# Reading mutations in a minibinder against an ASCH domain protein

The target is an ASCH domain-containing protein from Bacteroidaceae, or possibly one domain of it. Its site is a largely hydrophobic β-strand with neighboring helices and lysine-bearing loops.

Target sequence: MKAISIKQPWASLIAHGIKDIENRTWKCPQKYIGQKILIHASKVRTKDYFIPKRLFINSKICSILESKELPEGAIIGSVVIADCVLNHPSVWAEKGCWNWVLKDAVLFDKPIMNVKGKLSFWEYEL

Starting minibinder, 83 residues: NKNEIKTLTLRHKFISDGKEYSLDVTAFIRKLSDDPDSDDFSRLLFVAIPITPDGIYDDNADLTEAKKEIKKIVKEQAKILFQ

Here is the predicted structure of the unmutated complex.
Amino acid sequence: MKAISIKQPWASLIAHGIKDIENRTWKCPQKYIGQKILIHASKVRTKDYFIPKRLFINSKICSILESKELPEGAIIGSVVIADCVLNHPSVWAEKGCWNWVLKDAVLFDKPIMNVKGKLSFWEYEL
Amino acid sequence: NKNEIKTLTLRHKFISDGKEYSLDVTAFIRKLSDDPDSDDFSRLLFVAIPITPDGIYDDNADLTEAKKEIKKIVKEQAKILFQ
């Protein structure tokens, strides 16, 4: 099954169904549109990041962003890539890059720990 | 202490597309090491909202340069806050 590596806390926000966009400098290949992929939380956590204030007042988002125990180096869930567009209206969409539209996110009850990530799409056998 | 969190609030004025904005920022500063000169000294979460002179929230403001300046200010303050 195909996987993609995403830095925390974004990987967890996606797996919880809160963040509906993955921002990439490259277009999602058409063959992956409509496909379920695994969410790999990379070992590299985002160092410094900005959140719009209106999103931070959501208590669930706040608890994820401040958590000391977000899984890293792990398969944490799955998501469907629904589309790949520019200038998506989602508050999570960054300008100047491709916005991969996500749906049907699933957070696994137990993460698959100690999984080394790879660039782009890569194969992982459940 | 490692993983200690301190909070800083600030208001930063900037110009975007010919308009003057105020950016209200809350920074959550997590200490990651004991070396204030290390690239790994801290991790910063910025919670921000751009406000027009009329007091209207405008999430469409271009924050590119404002983000750089705010990060610089807060990284300098983080060294002081954890002394």
């Amino acid at each position: 099954m195909k996987a993609i590596s995403i830095k925390q806390p974004w990987a967890s926000l996606i797996a919880h169904g809160i963040k509906d966009i993955e921002n990439r400098t490259w277009k999602c290949p058409q063959k992956y549109i409509g496909q379920k992929i695994l969410i790999h939380a990379s070992k590299v956590r985002t160092k410094d990041y900005f959140i719009p204030k209106r999103l931070f007042i959501n208590s669930k988002i706040c608890s994820i962003l401040e958590s000391k125990e977000l899984p890293e180096g792990a398969i944490i869930g799955s998501v469907v890539i629904a589309d790949c567009v520019l200038n998506h209206p989602s508050v999570w969409a960054e300008k100047g890059c491709w916005n991969w539209v996500l749906k049907d996110a699933v957070l696994f009850d137990k993460p698959i720990m100690n999984v080394k990530g790879k660039l782009s799409f890569w194969e992982y056998e459940l | 202490n490692k993983n200690e969190i301190k909070t800083l609030t600030l208001r930063h004025k900037f110009i975007s597309d010919g308009k003057e904005y105020s950016l209200d920022v809350t920074a959550f500063i997590r200490k990651l090491s004991d070396d204030p000169d290390s690239d790994d000294f801290s991790r910063l979460l910025f919670v921000a909202i751009p406000i027009t002179p009329d007091g209207i929230y405008d999430d469409n403001a271009d924050l590119t340069e404002a983000k750089k300046e705010i990060k610089k200010i807060v990284k300098e303050q983080a060294k002081i806050l954890f002394q």

All structures and binding outcomes here are computed predictions, not assay results.

The binder's third strand initially pairs, backbone to backbone, with target residues Lys47 to Lys53, while its helix rests against target Asp48 and Phe50. Each mutant is made from, and compared with, the best design so far, called the template.

## 1. p.Asp39Phe and p.Val47Phe

This double mutant is predicted to bind more weakly than the template. Binder Asp39 makes a backbone hydrogen bond to target Lys47, and binder Val47 sits against target Lys53 and Phe56. The mutant cannot be placed reliably, so neither substitution can be singled out.

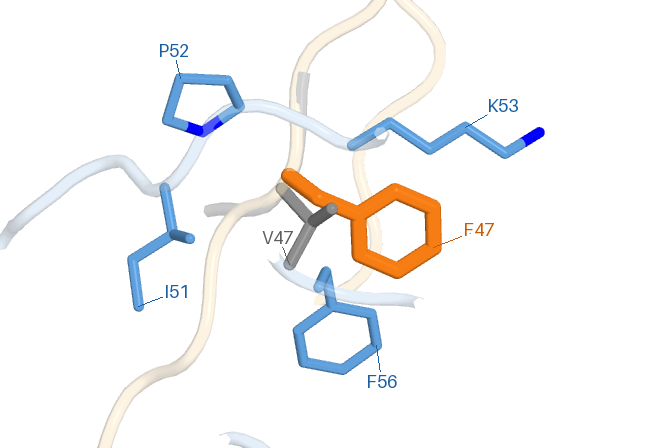
The p.Val47Phe mutation, old side chain gray and new orange, with target residues including Lys53 and Phe56 in blue. Each close-up shows one of several predicted models, with close polar atoms joined by dashes; the text counts only contacts that most of the models share.

## 2. p.Arg30Tyr and p.Lys75Asn

For this pair, we'd expect binding on par with the template's. The binder's second strand loses Arg30's hydrogen bond to the target Glu66 backbone, and its helix loses Lys75's salt bridge to target Asp48. Removing positive charges near target Lys68 and Lys47 may compensate. The template stays.

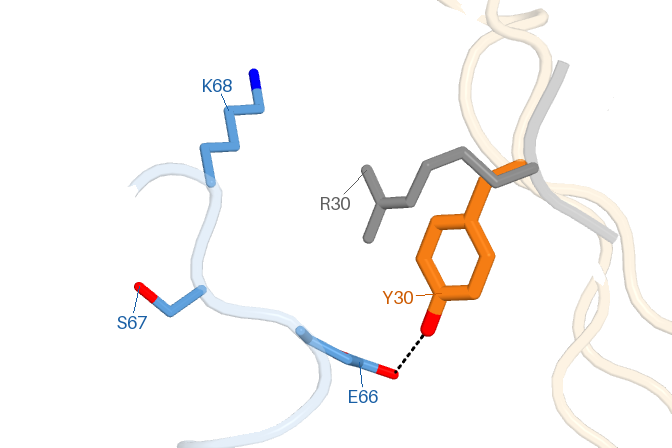
The p.Arg30Tyr mutation with target Glu66, Ser67 and Lys68.

## 3. p.Arg43Asp and p.Phe46Leu

Together, these mutations hurt predicted binding. The binder's loop residue Arg43 lies against target Arg45 and Lys47, and its strand residue Phe46 against target Phe50. Aspartate looks suited to those positive neighbors, but no dependable complex emerges to show what either replacement does.

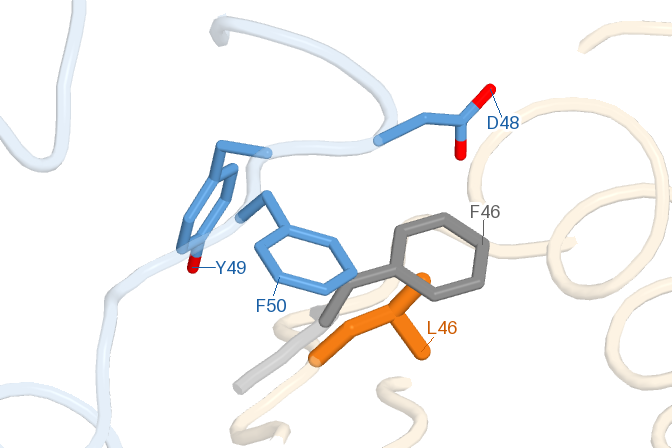
The p.Phe46Leu mutation with target Asp48, Tyr49 and Phe50.

## 4. p.Ala48Phe

Against the template, the p.Ala48Phe mutant is predicted to bind tighter. This third-strand position keeps its backbone hydrogen bonds to target Ile51 and Lys53, and the new ring adds packing against target Phe50, Ile51 and Pro52. Burying that nonpolar surface probably explains the gain. This mutant becomes the template.

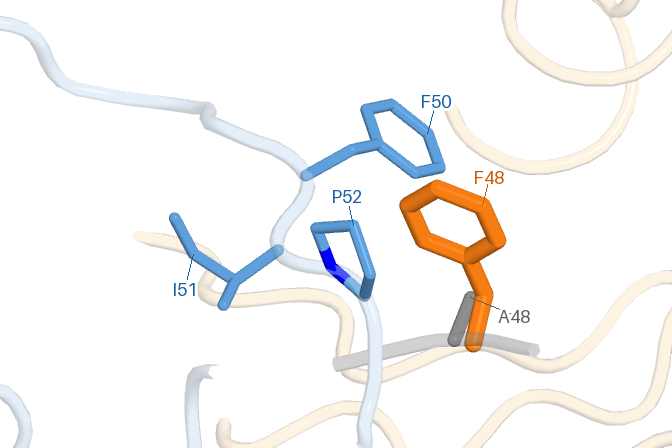
The p.Ala48Phe mutation with target Phe50, Ile51 and Pro52.

## 5. p.Ile70Lys and p.Lys71Ala

With these helix mutations, we'd expect far weaker binding than the template's. Binder Ile70 touches target Phe50, and binder Lys71 touches target Asp48. The mutant's placement is uncertain, but adding charge beside the ring and removing it beside the acid could both be costly.

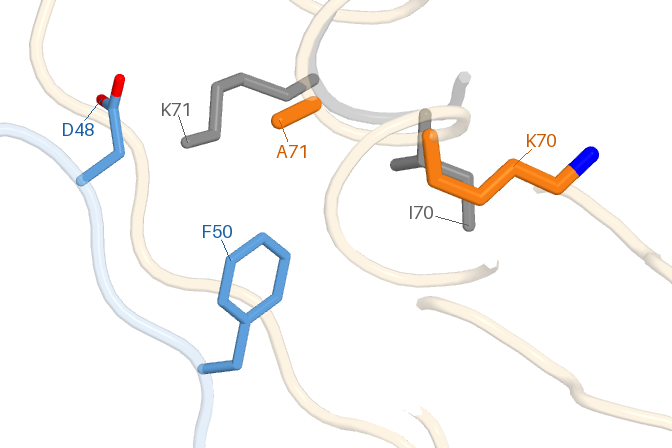
The p.Ile70Lys and p.Lys71Ala mutations with target Asp48 and Phe50.

## 6. p.Phe48Arg

The p.Phe48Arg change severely hurts predicted binding. It replaces the ring covering target Phe50, Ile51 and Pro52, and leaves no convincing binding mode. A charged side chain probably suits this nonpolar patch poorly.

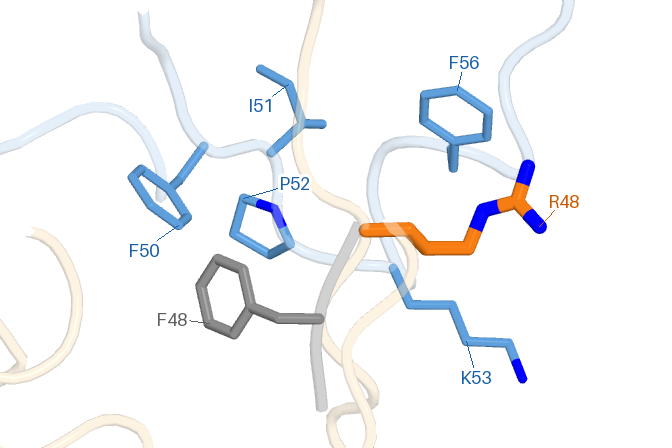
The p.Phe48Arg mutation with target residues including Phe50, Ile51 and Pro52.

## 7. p.Arg43Leu and p.Ile70Val

Compared with the template, this mutant is predicted to bind far more weakly. Leucine replaces the long arginine lying against target Arg45 and Lys47, while valine shortens a side chain touching target Phe50. With both changed and no trustworthy complex, their effects cannot be separated.

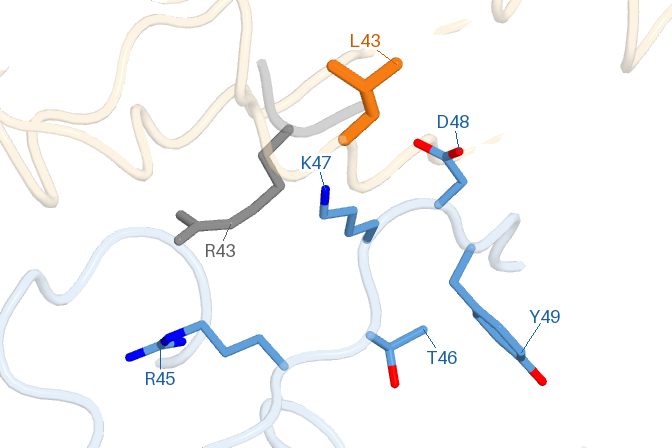
The p.Arg43Leu mutation with target residues Arg45 through Tyr49.

## 8. p.Leu45Trp

For p.Leu45Trp, we'd expect weaker binding than the template's. This third-strand leucine contacts target Tyr49, Ile51 and Phe56. Tryptophan keeps Tyr49 but trades the others for target Leu65 and Glu66. Binder Ile5 gains contact with target Glu66, yet binder Arg43's packing and Leu44's backbone pairing with target Lys47 are lost, suggesting that the bulk disturbs the strand.

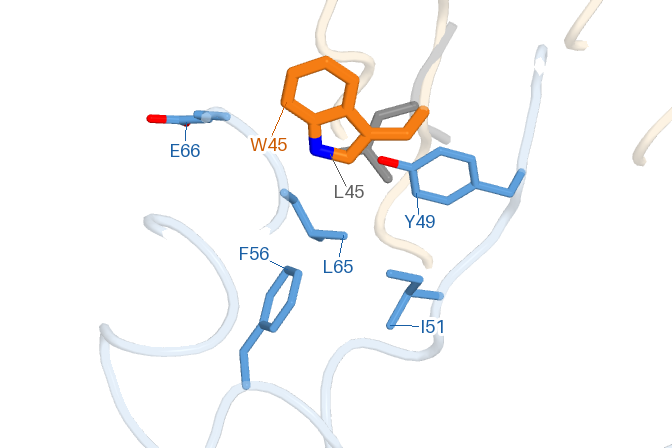
The p.Leu45Trp mutation with target Tyr49, Ile51, Phe56, Leu65 and Glu66.

## 9. p.Phe46Leu

On its own, p.Phe46Leu hurts modelled binding. Leucine retains the backbone bonds to target Tyr49 and Ile51 and still meets target Phe50, perhaps less fully than a ring does. Nearby, binder Leu44 loses its pairing with target Lys47, and binder Leu45 exchanges target Phe56 for Leu65.

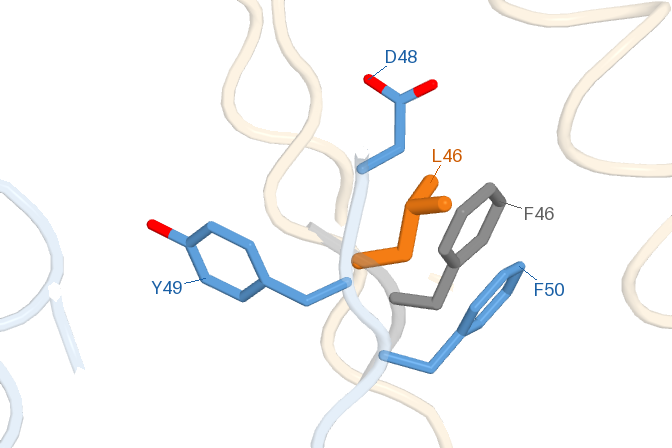
The p.Phe46Leu mutation beside target Asp48, Tyr49 and Phe50.

## 10. p.Ile70Arg

Set against the template, the p.Ile70Arg mutant is predicted to bind more weakly. Isoleucine offers target Phe50 a nonpolar surface, whereas arginine's contacts cannot be established. As in mutant 5, positive charge seems unwelcome at this helix position.

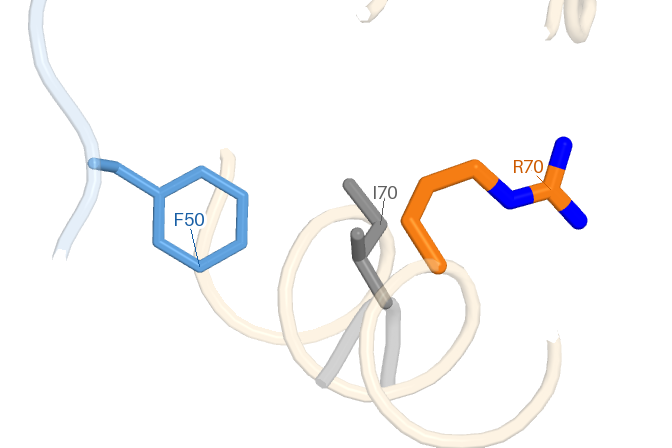
The p.Ile70Arg mutation with target Phe50.

## 11. p.Val47Asp

For p.Val47Asp, we'd expect binding far weaker than the template's. Valine rests against target Lys53 and Phe56, and the mutant has no reliable docked arrangement. Although aspartate might attract the lysine, it is costly to bury and favors strands poorly, either of which could explain the loss.

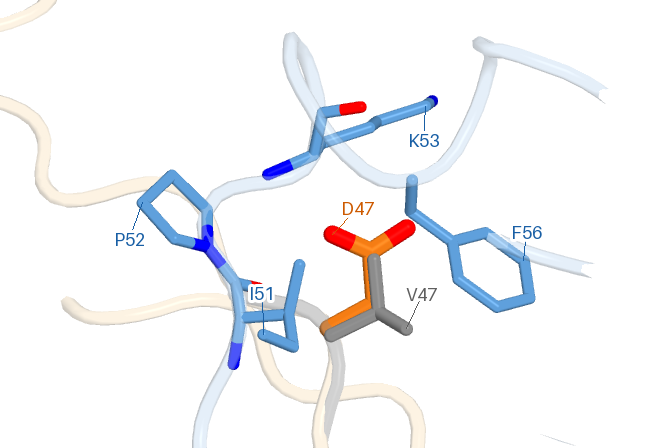
The p.Val47Asp mutant laid onto the template's pose, with target residues including Lys53 and Phe56.

## 12. p.Arg43Leu and p.Phe48Asp

This pair hurts predicted binding. It removes both the arginine alongside target Arg45 and Lys47 and the ring over target Phe50, Ile51 and Pro52. Lost packing at either place is a plausible cause, but the complex is too uncertain to tell.

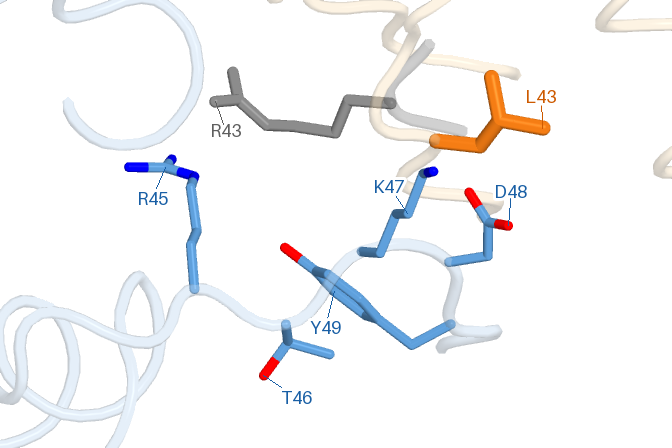
The p.Arg43Leu mutation with target residues including Arg45 and Lys47.

## 13. p.Arg30Pro and p.Phe46Ala

Relative to the template, this mutant is predicted to bind much more weakly. Binder Arg30 forms a hydrogen bond and a salt bridge with target Glu66, while binder Phe46 covers target Phe50. No clear binding mode remains. Proline may disrupt the second strand, and alanine may leave a gap.

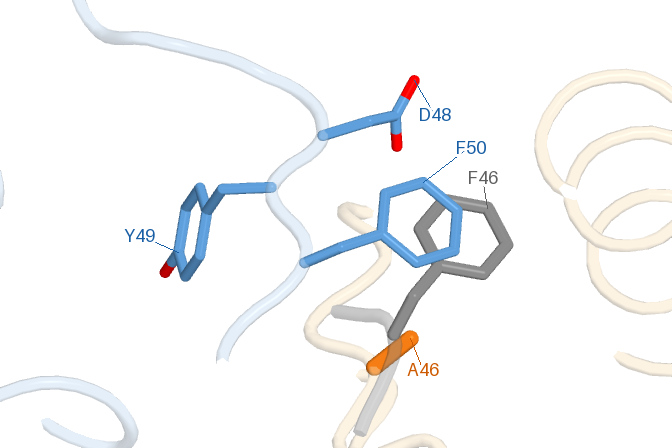
The p.Phe46Ala mutation with target Asp48, Tyr49 and Phe50.

## 14. p.Val47Glu and p.Tyr57Trp

For this pair, we'd expect far weaker binding than the template's. Binder Val47 contacts target Lys53 and Phe56, whereas the binder's loop residue Tyr57 only grazes target Pro52 and Arg54. The new contacts are unresolved. Mutant 11 casts suspicion on the acid, though tryptophan may contribute.

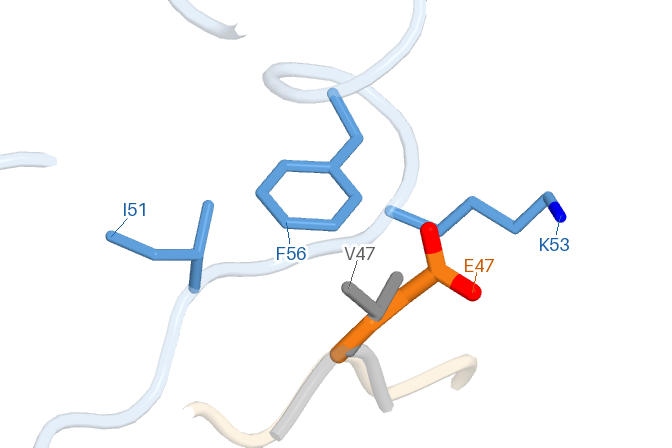
The p.Val47Glu mutation with target Ile51, Lys53 and Phe56.

## 15. p.Asn3Asp and p.Ile70Val

Together, these changes help predicted binding. Where the binder's loop residue Asn3 hardly reaches target Lys68, aspartate lies against it and forms a salt bridge. Binder Val70 preserves the contact with target Phe50. The charge pair is a plausible reason, but neither mutation is tested alone. Both enter the template.

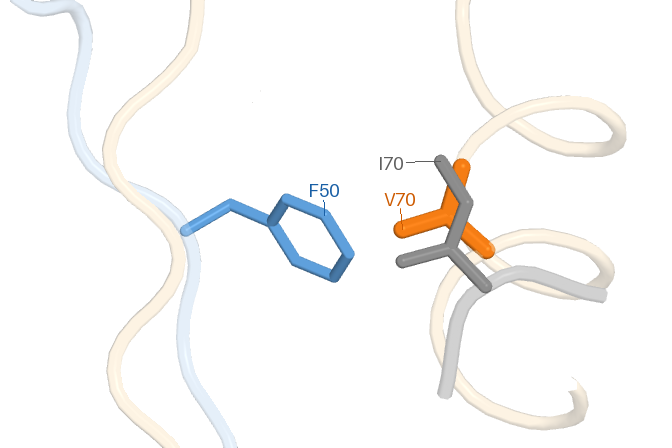
The p.Ile70Val mutation with target Phe50.

## 16. p.Ile49Glu

The p.Ile49Glu mutant and the template are predicted to bind about equally. At this third-strand position, either side chain leans against target Lys53. Glutamate forms no salt bridge with it, which may be why the charge brings no gain. The template stays.

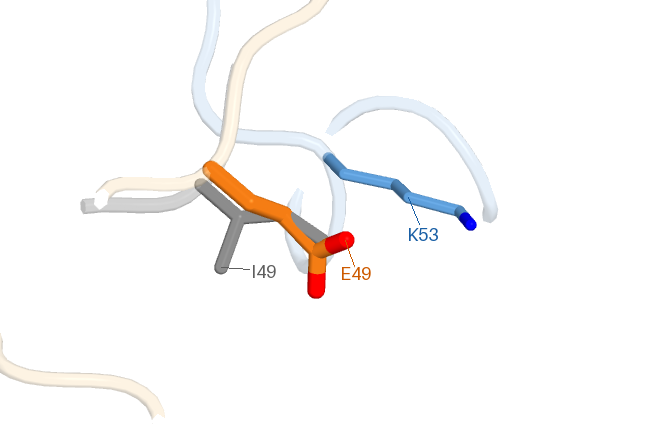
The p.Ile49Glu mutation with target Lys53.

## 17. p.Ser42Asn

For p.Ser42Asn, we'd expect stronger binding than the template's. This loop serine only brushes target Lys47 and Asp48, and asparagine makes no lasting contact, so direct interactions don't explain the gain.

The binder shifts, however, and its strand pairing slides: binder Phe46 now bonds with target Lys47 and Tyr49, and binder Phe48 with target Tyr49 and Ile51. Binder Leu44 loses its backbone bonds to the target, while binder Leu23 and Leu32 reach target Phe50 and Lys47, respectively. This mutant becomes the template.

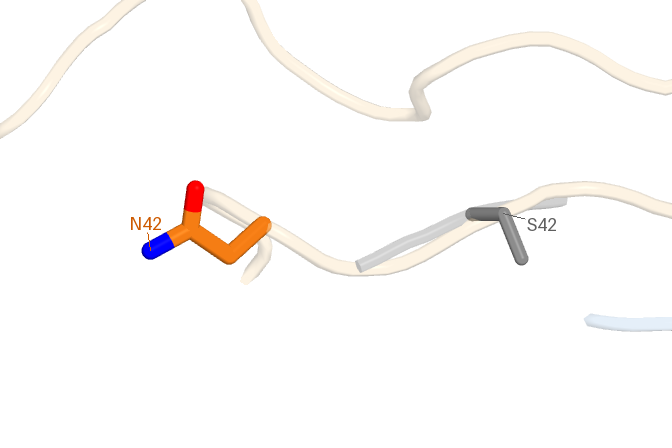
The p.Ser42Asn mutation, with the old binder laid onto the new pose and no target residue near enough to draw.

## 18. p.Phe48Asp

The p.Phe48Asp change greatly hurts predicted binding. Phenylalanine covers target Tyr49 and Phe50. Aspartate keeps only the latter packing contact, and its backbone pairing slips back to target Ile51 and Lys53. Binder Leu23 and Leu32 lose their packing, and binder Arg30 its salt bridge to target Glu66. Again, charge appears ill suited to this position.

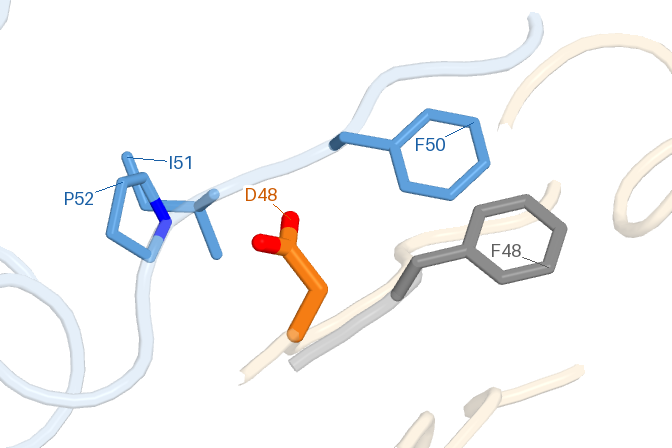
The p.Phe48Asp mutation, with the old binder laid onto the new pose, beside target Phe50, Ile51 and Pro52.

## The resulting design and what the target favors

The best design is mutant 17, carrying p.Asn3Asp, p.Ser42Asn, p.Ala48Phe and p.Ile70Val. It is predicted to bind far better than the starting design, with a confidently modelled interface.

Final sequence: NKDEIKTLTLRHKFISDGKEYSLDVTAFIRKLSDDPDSDDFNRLLFVFIPITPDGIYDDNADLTEAKKEVKKIVKEQAKILFQ

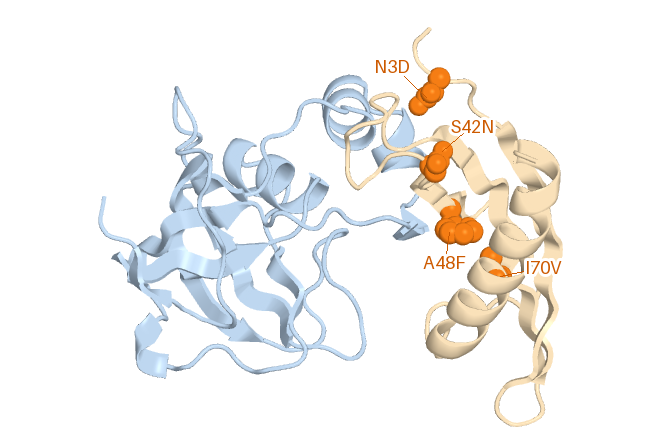
The final complex, target pale blue and binder pale orange, with side chains that differ from the start as orange spheres.

The predictions favor a binder strand paired with target Lys47 to Ile51, with nonpolar side chains gathered around target Phe50. On that binder strand, phenylalanine fares best of the residues tried at 46 and 48, leucine at 45 and valine at 47, while 49 tolerated glutamate before the pose shifted. Binder Leu23 and a branched nonpolar residue at helix position 70 add to the core.

Around it, the favored design pairs opposite charges: binder Asp3 with target Lys68, binder Arg30 with target Glu66, and binder Lys71 and Lys75 with target Asp48. In the binder's loop, the predictions favor Asn42, for unclear reasons, and tentatively Arg43, which is only ever replaced alongside another mutation. They argue against charge at binder position 48, acids at 47, positive charge at 70, tryptophan at 45 and smaller side chains at 46.